Mutating a minibinder against a ribbon-helix-helix protein

The target is a ribbon-helix-helix domain-containing protein from Rhodospirillales.

Target sequence: MSSKEKSGLVSRNVTIGAHRTSIRLEPDMWNALRDICRREHVTIHDIATVVSVRKASGSSLPAAMRVFVMAYFRMAATEEGHSLAGHGPGGAYMFSLAEKRSEEQDNADFAPLGGNEKLSARK

Starting binder, the first baseline: SEPEERFRNSPLIRMLIAHLKDAMENNEAYEARVLFRAIVKAARGRGLNSEVVRELRREYEAFRERMRRLREERGL

Structure prediction before any mutation:
Amino acid sequence: MSSKEKSGLVSRNVTIGAHRTSIRLEPDMWNALRDICRREHVTIHDIATVVSVRKASGSSLPAAMRVFVMAYFRMAATEEGHSLAGHGPGGAYMFSLAEKRSEEQDNADFAPLGGNEKLSARK
Amino acid sequence: SEPEERFRNSPLIRMLIAHLKDAMENNEAYEARVLFRAIVKAARGRGLNSEVVRELRREYEAFRERMRRLREERGL
Repeated sequence: MSSKEKSGLVSRNVTIGAHRTSIRLEPDMWNALRDICRREHVTIHDIATVVSVRKASGSSLPAAMRVFVMAYFRMAATEEGHSLAGHGPGGAYMFSLAEKRSEEQDNADFAPLGGNEKLSARK
Repeated sequence: SEPEERFRNSPLIRMLIAHLKDAMENNEAYEARVLFRAIVKAARGRGLNSEVVRELRREYEAFRERMRRLREERGL
């Protein structure tokens, strides 16, 4: 009870087959799972059951759920998506910093980038 | 159809299908049931009369019959 509130993990009960069990995951993992459920028209219990029947026997259910979330979104990642997010070889701009020192390698490279504090690439 | 193509290419659906086929190859009746039902539920949630689901259903029903025979043989 109190430990789940202090550890940054959130505990929820899920039903796996005929059994109810408790899973503790980070809030962002619960948010990702909720997003998956909405996109796929299934419940968290459906996902937990699928993950439970397919996880390696030595793996815990929470660990397997985290892997499932990562795999789900990784399958949606495309070269275009990586490019829009600024992913890639050193970020092209990291290597651009090295190649473009000839004119302004400088403090301008640290400009917070226009209009947002979180420069998540193209958004 | 475009909805069918999006369903077939869904990351979750592709993953579930691969796992379902693996479970059936390894005679895992419970796992296969869970996986097949999840695929059916996802199609129904989209309002989709899916050709992929119809094809999988035929394969899954053959698997169920095979598992029924195996259980009967062991029950003897």

Every structure and outcome here comes from computation, and none has been measured.

Do Leu12Asn, Asp22Asn and Glu31Lys improve binding, or are they a liability?

Result: They are a large predicted liability, and the mutant cannot be placed reliably on the target. In the baseline, binder Leu12 in helix 2 rests against target Glu40, Phe68 and Tyr72, binder Asp22 forms a salt bridge with target Arg54, and binder Glu31 in helix 3 lies against target Val53. A polar amide probably suits the aromatic patch poorly, and Asn22 has no charge to offer the arginine.

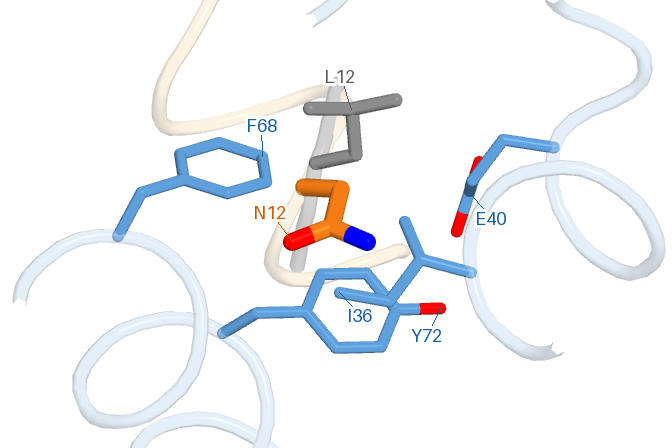
Leu12Asn overlaid on the baseline pose near target Ile36, Glu40, Phe68 and Tyr72, with the old side chain gray, the new one orange and target residues blue. Throughout, dashed lines are the polar contacts of just the one model drawn; a bond that most other predictions lack is treated as absent in the text.

What happens to affinity when Leu12Asn, Ala23Ile and Glu31Lys are introduced?

Result: Predicted affinity falls, and the pose is again uncertain. Binder Ala23 only grazes target Arg54 in the baseline. The loss is milder than before, perhaps because binder Asp22 survives, though the new isoleucine could also contribute.

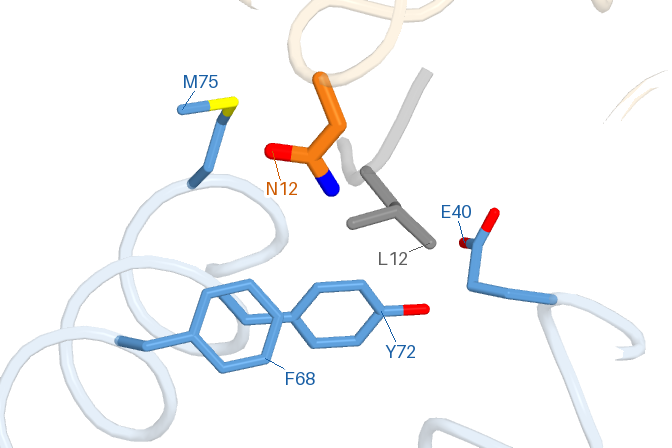
Leu12Asn with target Glu40, Phe68, Tyr72 and Met75.

Should a mutant with Ile13Val, Glu31Leu and Arg46Phe be considered a downgrade from the baseline?

Result: Yes, a steep predicted downgrade, with no dependable pose. Binder Ile13 is marginal to the interface, but binder Arg46 in helix 3 pairs with target Glu40 and leans on target His41. Phenylalanine cannot form that salt bridge, a likely cost alongside the lost charge at binder position 31.

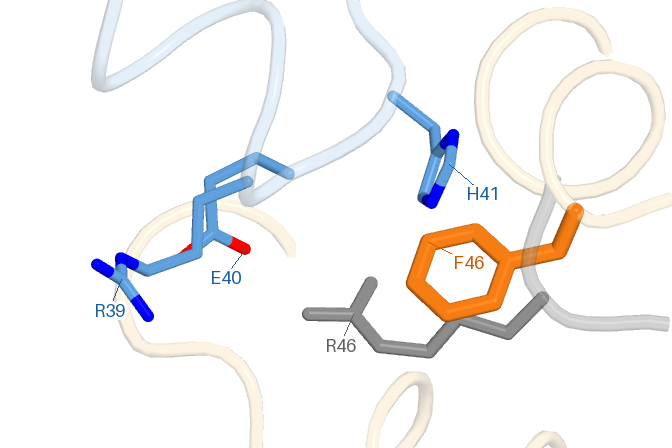
Arg46Phe with target Arg39, Glu40 and His41.

What do Arg14Gln, Asp22Ile and Lys41Phe mean for target engagement?

Result: Probably much weaker engagement, with the binder's placement unresolved. Binder Arg14 has no steady partner, whereas binder Asp22 and Lys41 form salt bridges with target Arg54 and Asp46, respectively. Hydrophobic replacements would leave both target charges without these partners.

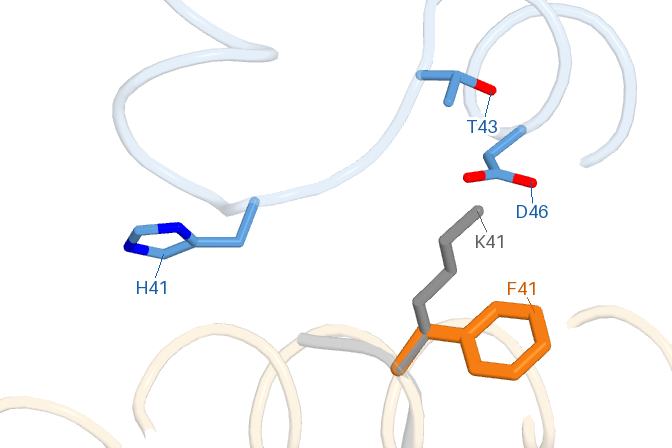
Lys41Phe overlaid on the baseline pose near target His41, Thr43 and Asp46.

Do Arg14Thr, Tyr30Glu and Ala38Glu help binding or hinder it?

Result: They are predicted to hinder it, and no clear pose emerges. In helix 3, binder Tyr30 covers target Val53, and binder Ala38 brushes target Val42 and Val50. Glutamates beside these nonpolar side chains may be costly to strip of water.

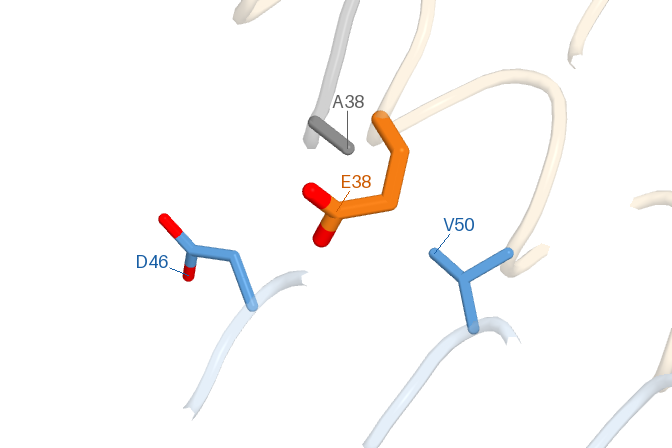
Ala38Glu with target Asp46 and Val50.

How does affinity respond to Leu12Phe, Ile13Leu and Asp22Met?

Result: Predicted affinity falls, and the docking is unreliable. Phenylalanine keeps binder position 12 hydrophobic but may be too bulky beside target Phe68 and Tyr72. Methionine also gives up the charge that pairs with target Arg54, so the ring cannot be judged alone.

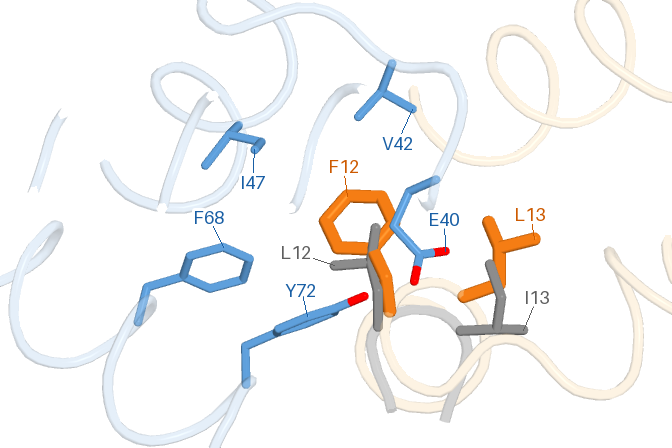
Leu12Phe and Ile13Leu with target Glu40, Val42, Ile47, Phe68 and Tyr72.

Is the combination of His19Asn, Ala42Ser and Gly45Arg a downgrade?

Result: No, it is essentially a lateral move in the prediction, and the baseline stays. In helix 2, binder Asn19 lies against target Arg54 and hydrogen-bonds to it, just as histidine does. In helix 3, two lightly involved positions gain partners: binder Ser42 bonds to the backbone of target Glu40, while binder Arg45 bonds to the backbone of target His41, touches target His41 and Val42, and pairs with target Asp46. These additions bring no net gain, possibly because exposed polar groups already interact well with water.

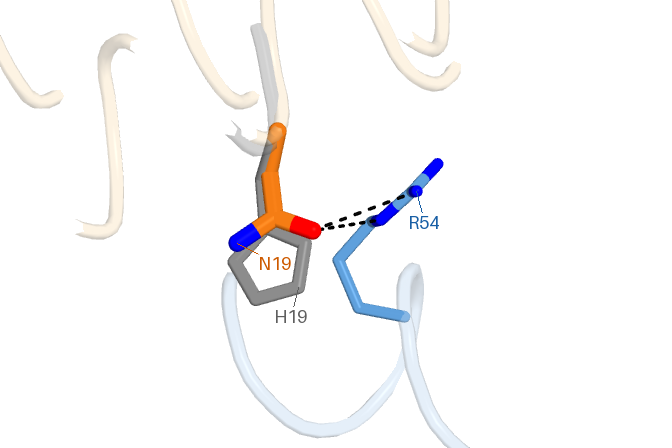
His19Asn with target Arg54.

What consequence do Met15Gln, Asp22Glu and Ala42Leu have for engagement?

Result: Probably far weaker engagement, without a trustworthy pose. Binder Met15 in helix 2 nestles against target Phe68 and Met75, a nonpolar setting likely to disfavor glutamine. Binder Glu22 keeps the charge but lengthens its reach, and binder Leu42 adds bulk near the target's Glu40 to Val42 stretch. Any of these could matter.

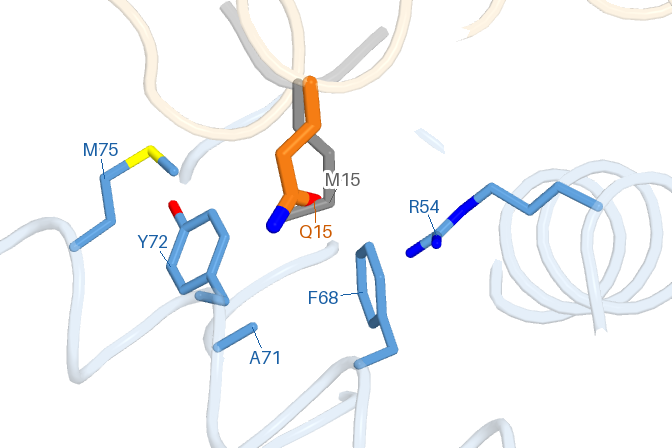
Met15Gln with target Arg54, Phe68, Ala71, Tyr72 and Met75.

Are Leu12Arg, Asp22Gln and Lys41Thr an asset or a liability?

Result: They are a severe predicted liability, leaving the pose in doubt. Arginine brings a charge to the binder position facing target Phe68 and Tyr72, and the other mutations remove the charges that meet target Arg54 and Asp46. Any attraction to nearby target Glu40 appears insufficient to compensate.

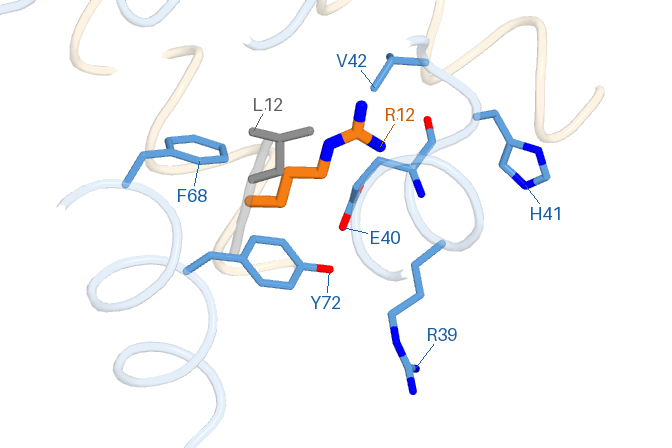
Leu12Arg overlaid on the baseline pose near target Arg39, Glu40, His41, Val42, Phe68 and Tyr72.

What happens to affinity with Ser10Gly, His19Lys and Tyr30Glu?

Result: Predicted affinity falls sharply, and no placement is convincing. Binder Ser10, in the loop before helix 2, hydrogen-bonds to target Glu40, and glycine lacks its hydroxyl. Binder Lys19 may repel target Arg54, while binder Glu30 replaces the ring covering target Val53.

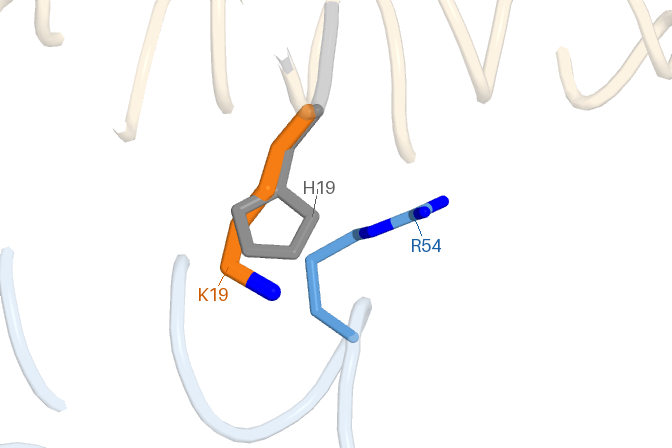
His19Lys overlaid on the baseline pose near target Arg54.

Should Arg14Lys, Asp22Asn and Lys41Met count as a downgrade?

Result: Yes, a large predicted downgrade, with an unresolved pose. All three roughly preserve side-chain shape, but binder positions 22 and 41 lose their charges. This suggests that shape alone is not enough opposite target Arg54 and Asp46.

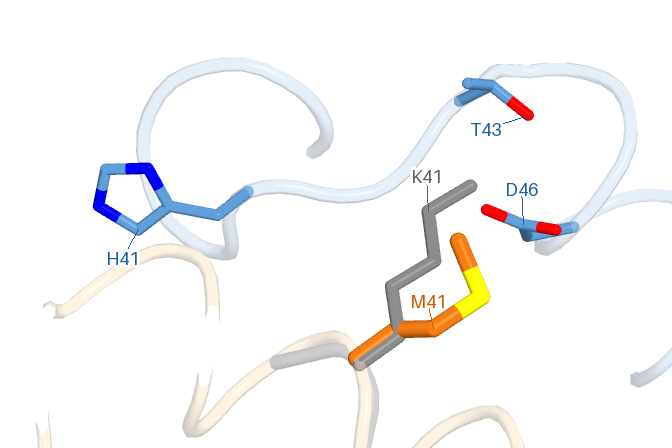
Lys41Met overlaid on the baseline pose near target His41, Thr43 and Asp46.

How do Asp22Arg, Glu31Thr and Arg46Phe affect engagement?

Result: Probably much weaker engagement, and the model finds no secure fit. Binder position 22 now carries the same charge as its former partner, target Arg54. The binder also sheds the glutamate beside target Val53 and the arginine paired with target Glu40, so electrostatic mismatch is a plausible cause.

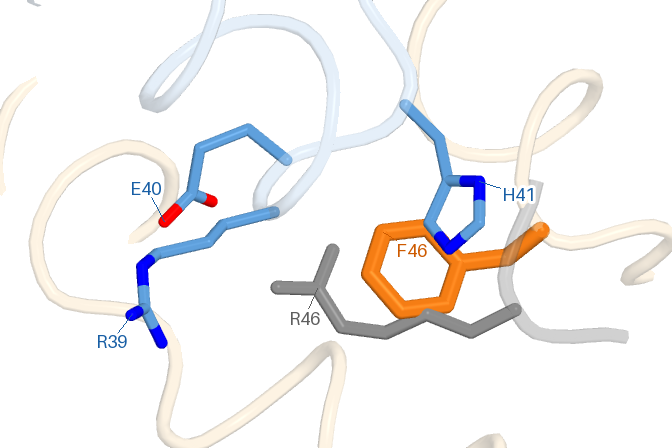
Arg46Phe with target Arg39, Glu40 and His41.

Do Arg14Tyr, Tyr60Leu and Ala62Glu improve binding, or are they a liability?

Result: They greatly improve predicted binding, and this mutant becomes the baseline. Binder Tyr14 in helix 2 reaches target Met75, where the arginine had no lasting contact. Binder Leu12 gains a backbone hydrogen bond to target Glu40 and a contact with target Val42, and binder Met15 now meets target Tyr72.

Binder positions 60 and 62, in helix 4, have no steady target contact before or after. They might influence how the binder's helices settle, but the contacts cannot apportion credit among the three mutations.

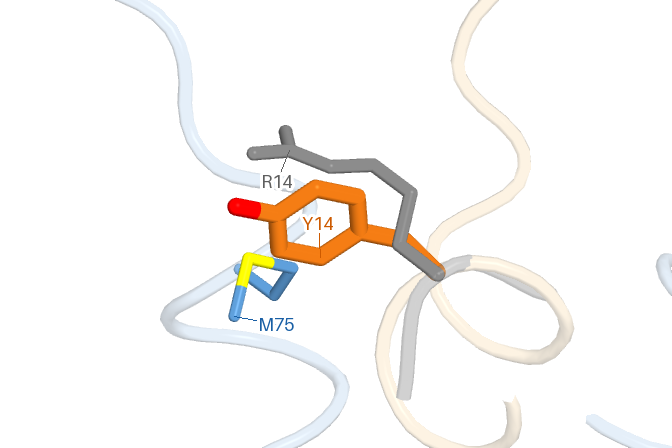
Arg14Tyr with target Met75.

What happens to affinity when Leu12Lys, Tyr14Phe and Tyr30Thr are introduced?

Result: Predicted affinity drops steeply, and the pose becomes uncertain. Binder Leu12 sits against target Glu40, Val42 and Phe68, a largely nonpolar site that probably accommodates lysine poorly. Binder Phe14 keeps a ring, while binder Thr30 offers less surface to target Val53.

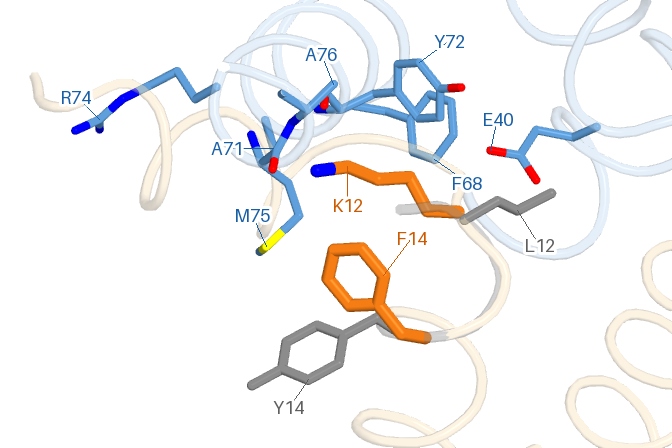
Leu12Lys and Tyr14Phe overlaid on the baseline pose near target Glu40, Phe68, Ala71, Tyr72, Arg74, Met75 and Ala76.

Is a mutant with Glu2Thr, Asp22Gln and Glu31Lys a downgrade?

Result: Yes, a major predicted downgrade, lacking a reliable pose. Binder Glu2 in helix 1 has no regular partner, but in this baseline both binder Asp22 and Glu31 form salt bridges with target Arg54. Neutralizing one and reversing the other likely makes this region inhospitable to the arginine.

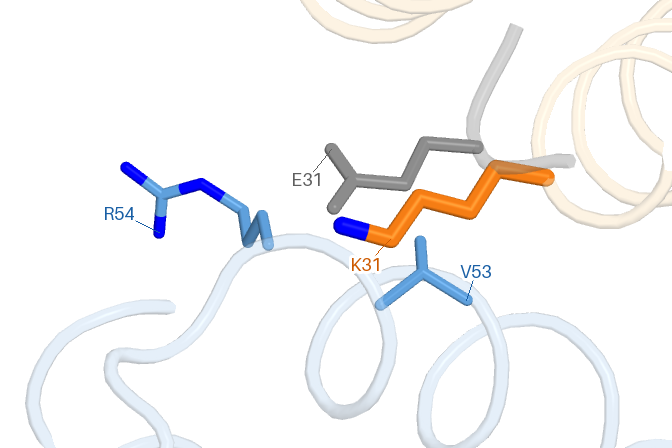
Glu31Lys with target Val53 and Arg54.

What do Tyr14Phe, His19Glu and Lys41Asn mean for engagement?

Result: Probably far weaker engagement. Binder Phe14 still touches target Met75, but binder Asn41 offers target Asp46 only a hydrogen bond in place of a salt bridge. Binder Glu19 and Glu28 now pair with target Arg54, while binder Glu31 stops doing so. Contacts also vanish between binder Pro11 and target Ala76, and between binder Tyr30 and target Val53. The new salt bridges seem a poor trade for these losses.

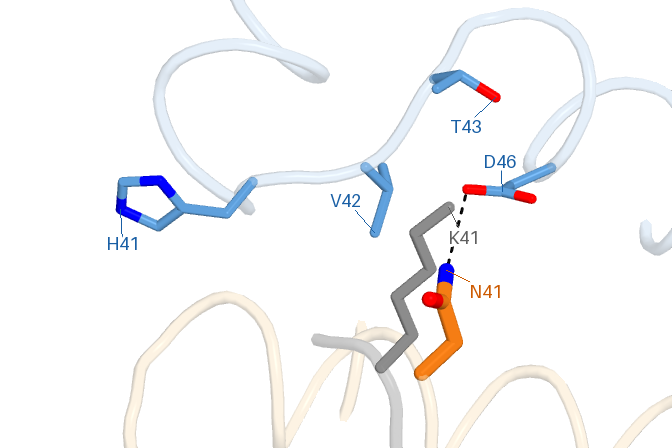
Lys41Asn with target His41, Val42, Thr43 and Asp46.

Do Leu12Met, Ala42Val and Arg46Lys help binding or hinder it?

Result: They hinder predicted binding greatly, conservative though they look. Binder Met12 meets target Glu40, Phe68 and Tyr72, but loses target Val42 and the backbone bond to Glu40. Binder Lys46 keeps the salt bridge to target Glu40 without arginine's bond to the backbone of target Arg39, and binder Val42 remains peripheral.

Binder Ser10 also releases target Glu40, and binder Pro11 leaves target Tyr72 and Ala76. The start of helix 2 appears to be dislodged, which a new salt bridge from binder Glu28 to target Arg54 does not offset.

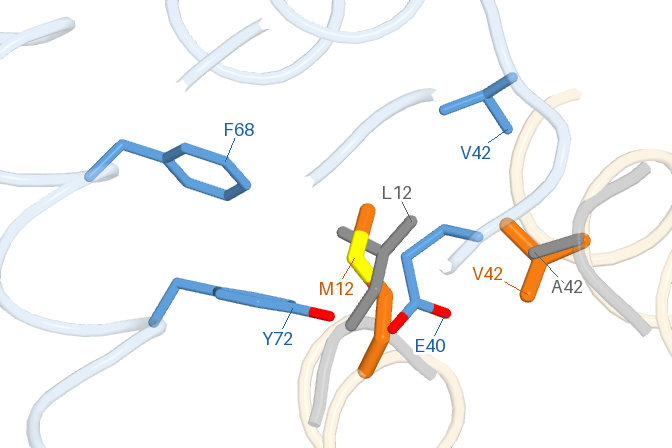
Leu12Met and Ala42Val with target Glu40, Val42, Phe68 and Tyr72.

How does affinity respond to Glu2Asp, Lys41Tyr and Arg46Ile?

Result: Predicted affinity falls a long way, and the placement is doubtful. Binder position 2 has no steady contact to lose. The likelier cause is that helix 3 gives up the positive charges facing target Asp46 and Glu40.

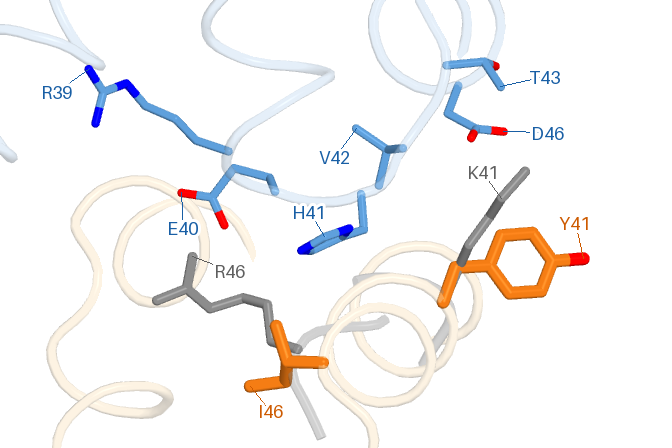
Lys41Tyr and Arg46Ile overlaid on the baseline pose near target Arg39, Glu40, His41, Val42, Thr43 and Asp46.

Should Tyr14Arg, His19Asn and Tyr30His be considered a downgrade?

Result: No, they are a predicted upgrade and are carried forward. The restored binder Arg14 now lies against target Met75, so that contact does not require a ring. Binder Asn19 preserves the contact and hydrogen bond with target Arg54, while binder His30 only skims target Val53. Binder Arg46 shifts its hydrogen bond from the backbone of target Arg39 to that of Glu40. These modest changes do not clearly explain the gain.

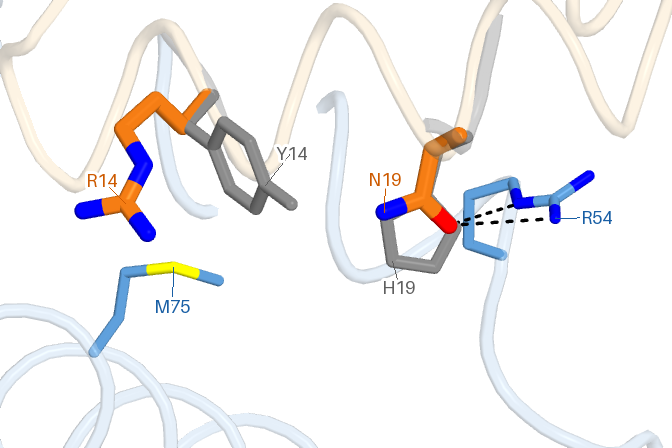
His19Asn and Tyr14Arg with target Arg54 and Met75.

This last mutant is the best design overall, predicted to bind far better than the start and with a confidently modelled interface. It retains His19Asn, Tyr30His, Tyr60Leu and Ala62Glu, with position 14 back to arginine.

Final binder: SEPEERFRNSPLIRMLIANLKDAMENNEAHEARVLFRAIVKAARGRGLNSEVVRELRRELEEFRERMRRLREERGL

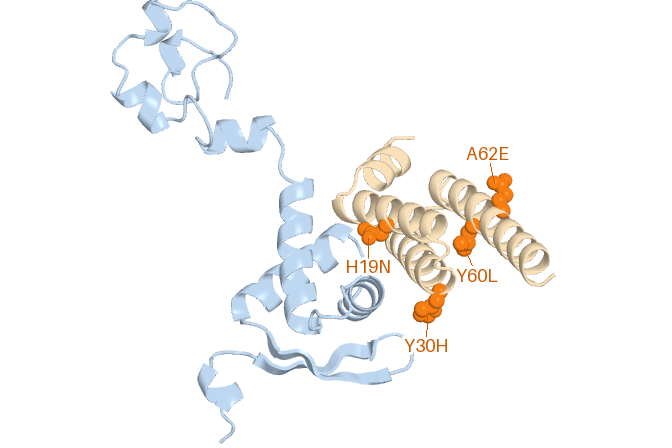
The final complex, with the target pale blue, the binder pale orange and side chains that differ from the start as orange spheres.

What does this target want from a binder? The predictions favor nonpolar side chains on its hydrophobic patches. Binder Pro11, Leu12 and Met15 together cover target Val42, Phe68, Ala71, Tyr72, Met75 and Ala76, and either arginine or tyrosine at binder position 14 can reach Met75. Binder Leu16, Val34 and Leu35 gather around target Val50, though they are never mutated here.

The predictions also favor matched polar partners. Target Arg54 takes acids at binder positions 22 and 31 and a neutral hydrogen-bonding residue, such as asparagine, at 19. Target Asp46 takes binder Lys41, and target Glu40 takes binder Ser10, Arg46 and the backbone of Leu12.

Because every mutant combines several changes, the warnings are inferences from patterns. The predictions argue against replacing binder Leu12, Asp22, Glu31, Lys41 or Arg46, even conservatively, against a charge at binder position 19, and against polar or charged substitutions deep in the hydrophobic patches. They favor keeping those anchors while exploring peripheral positions, including helix 4.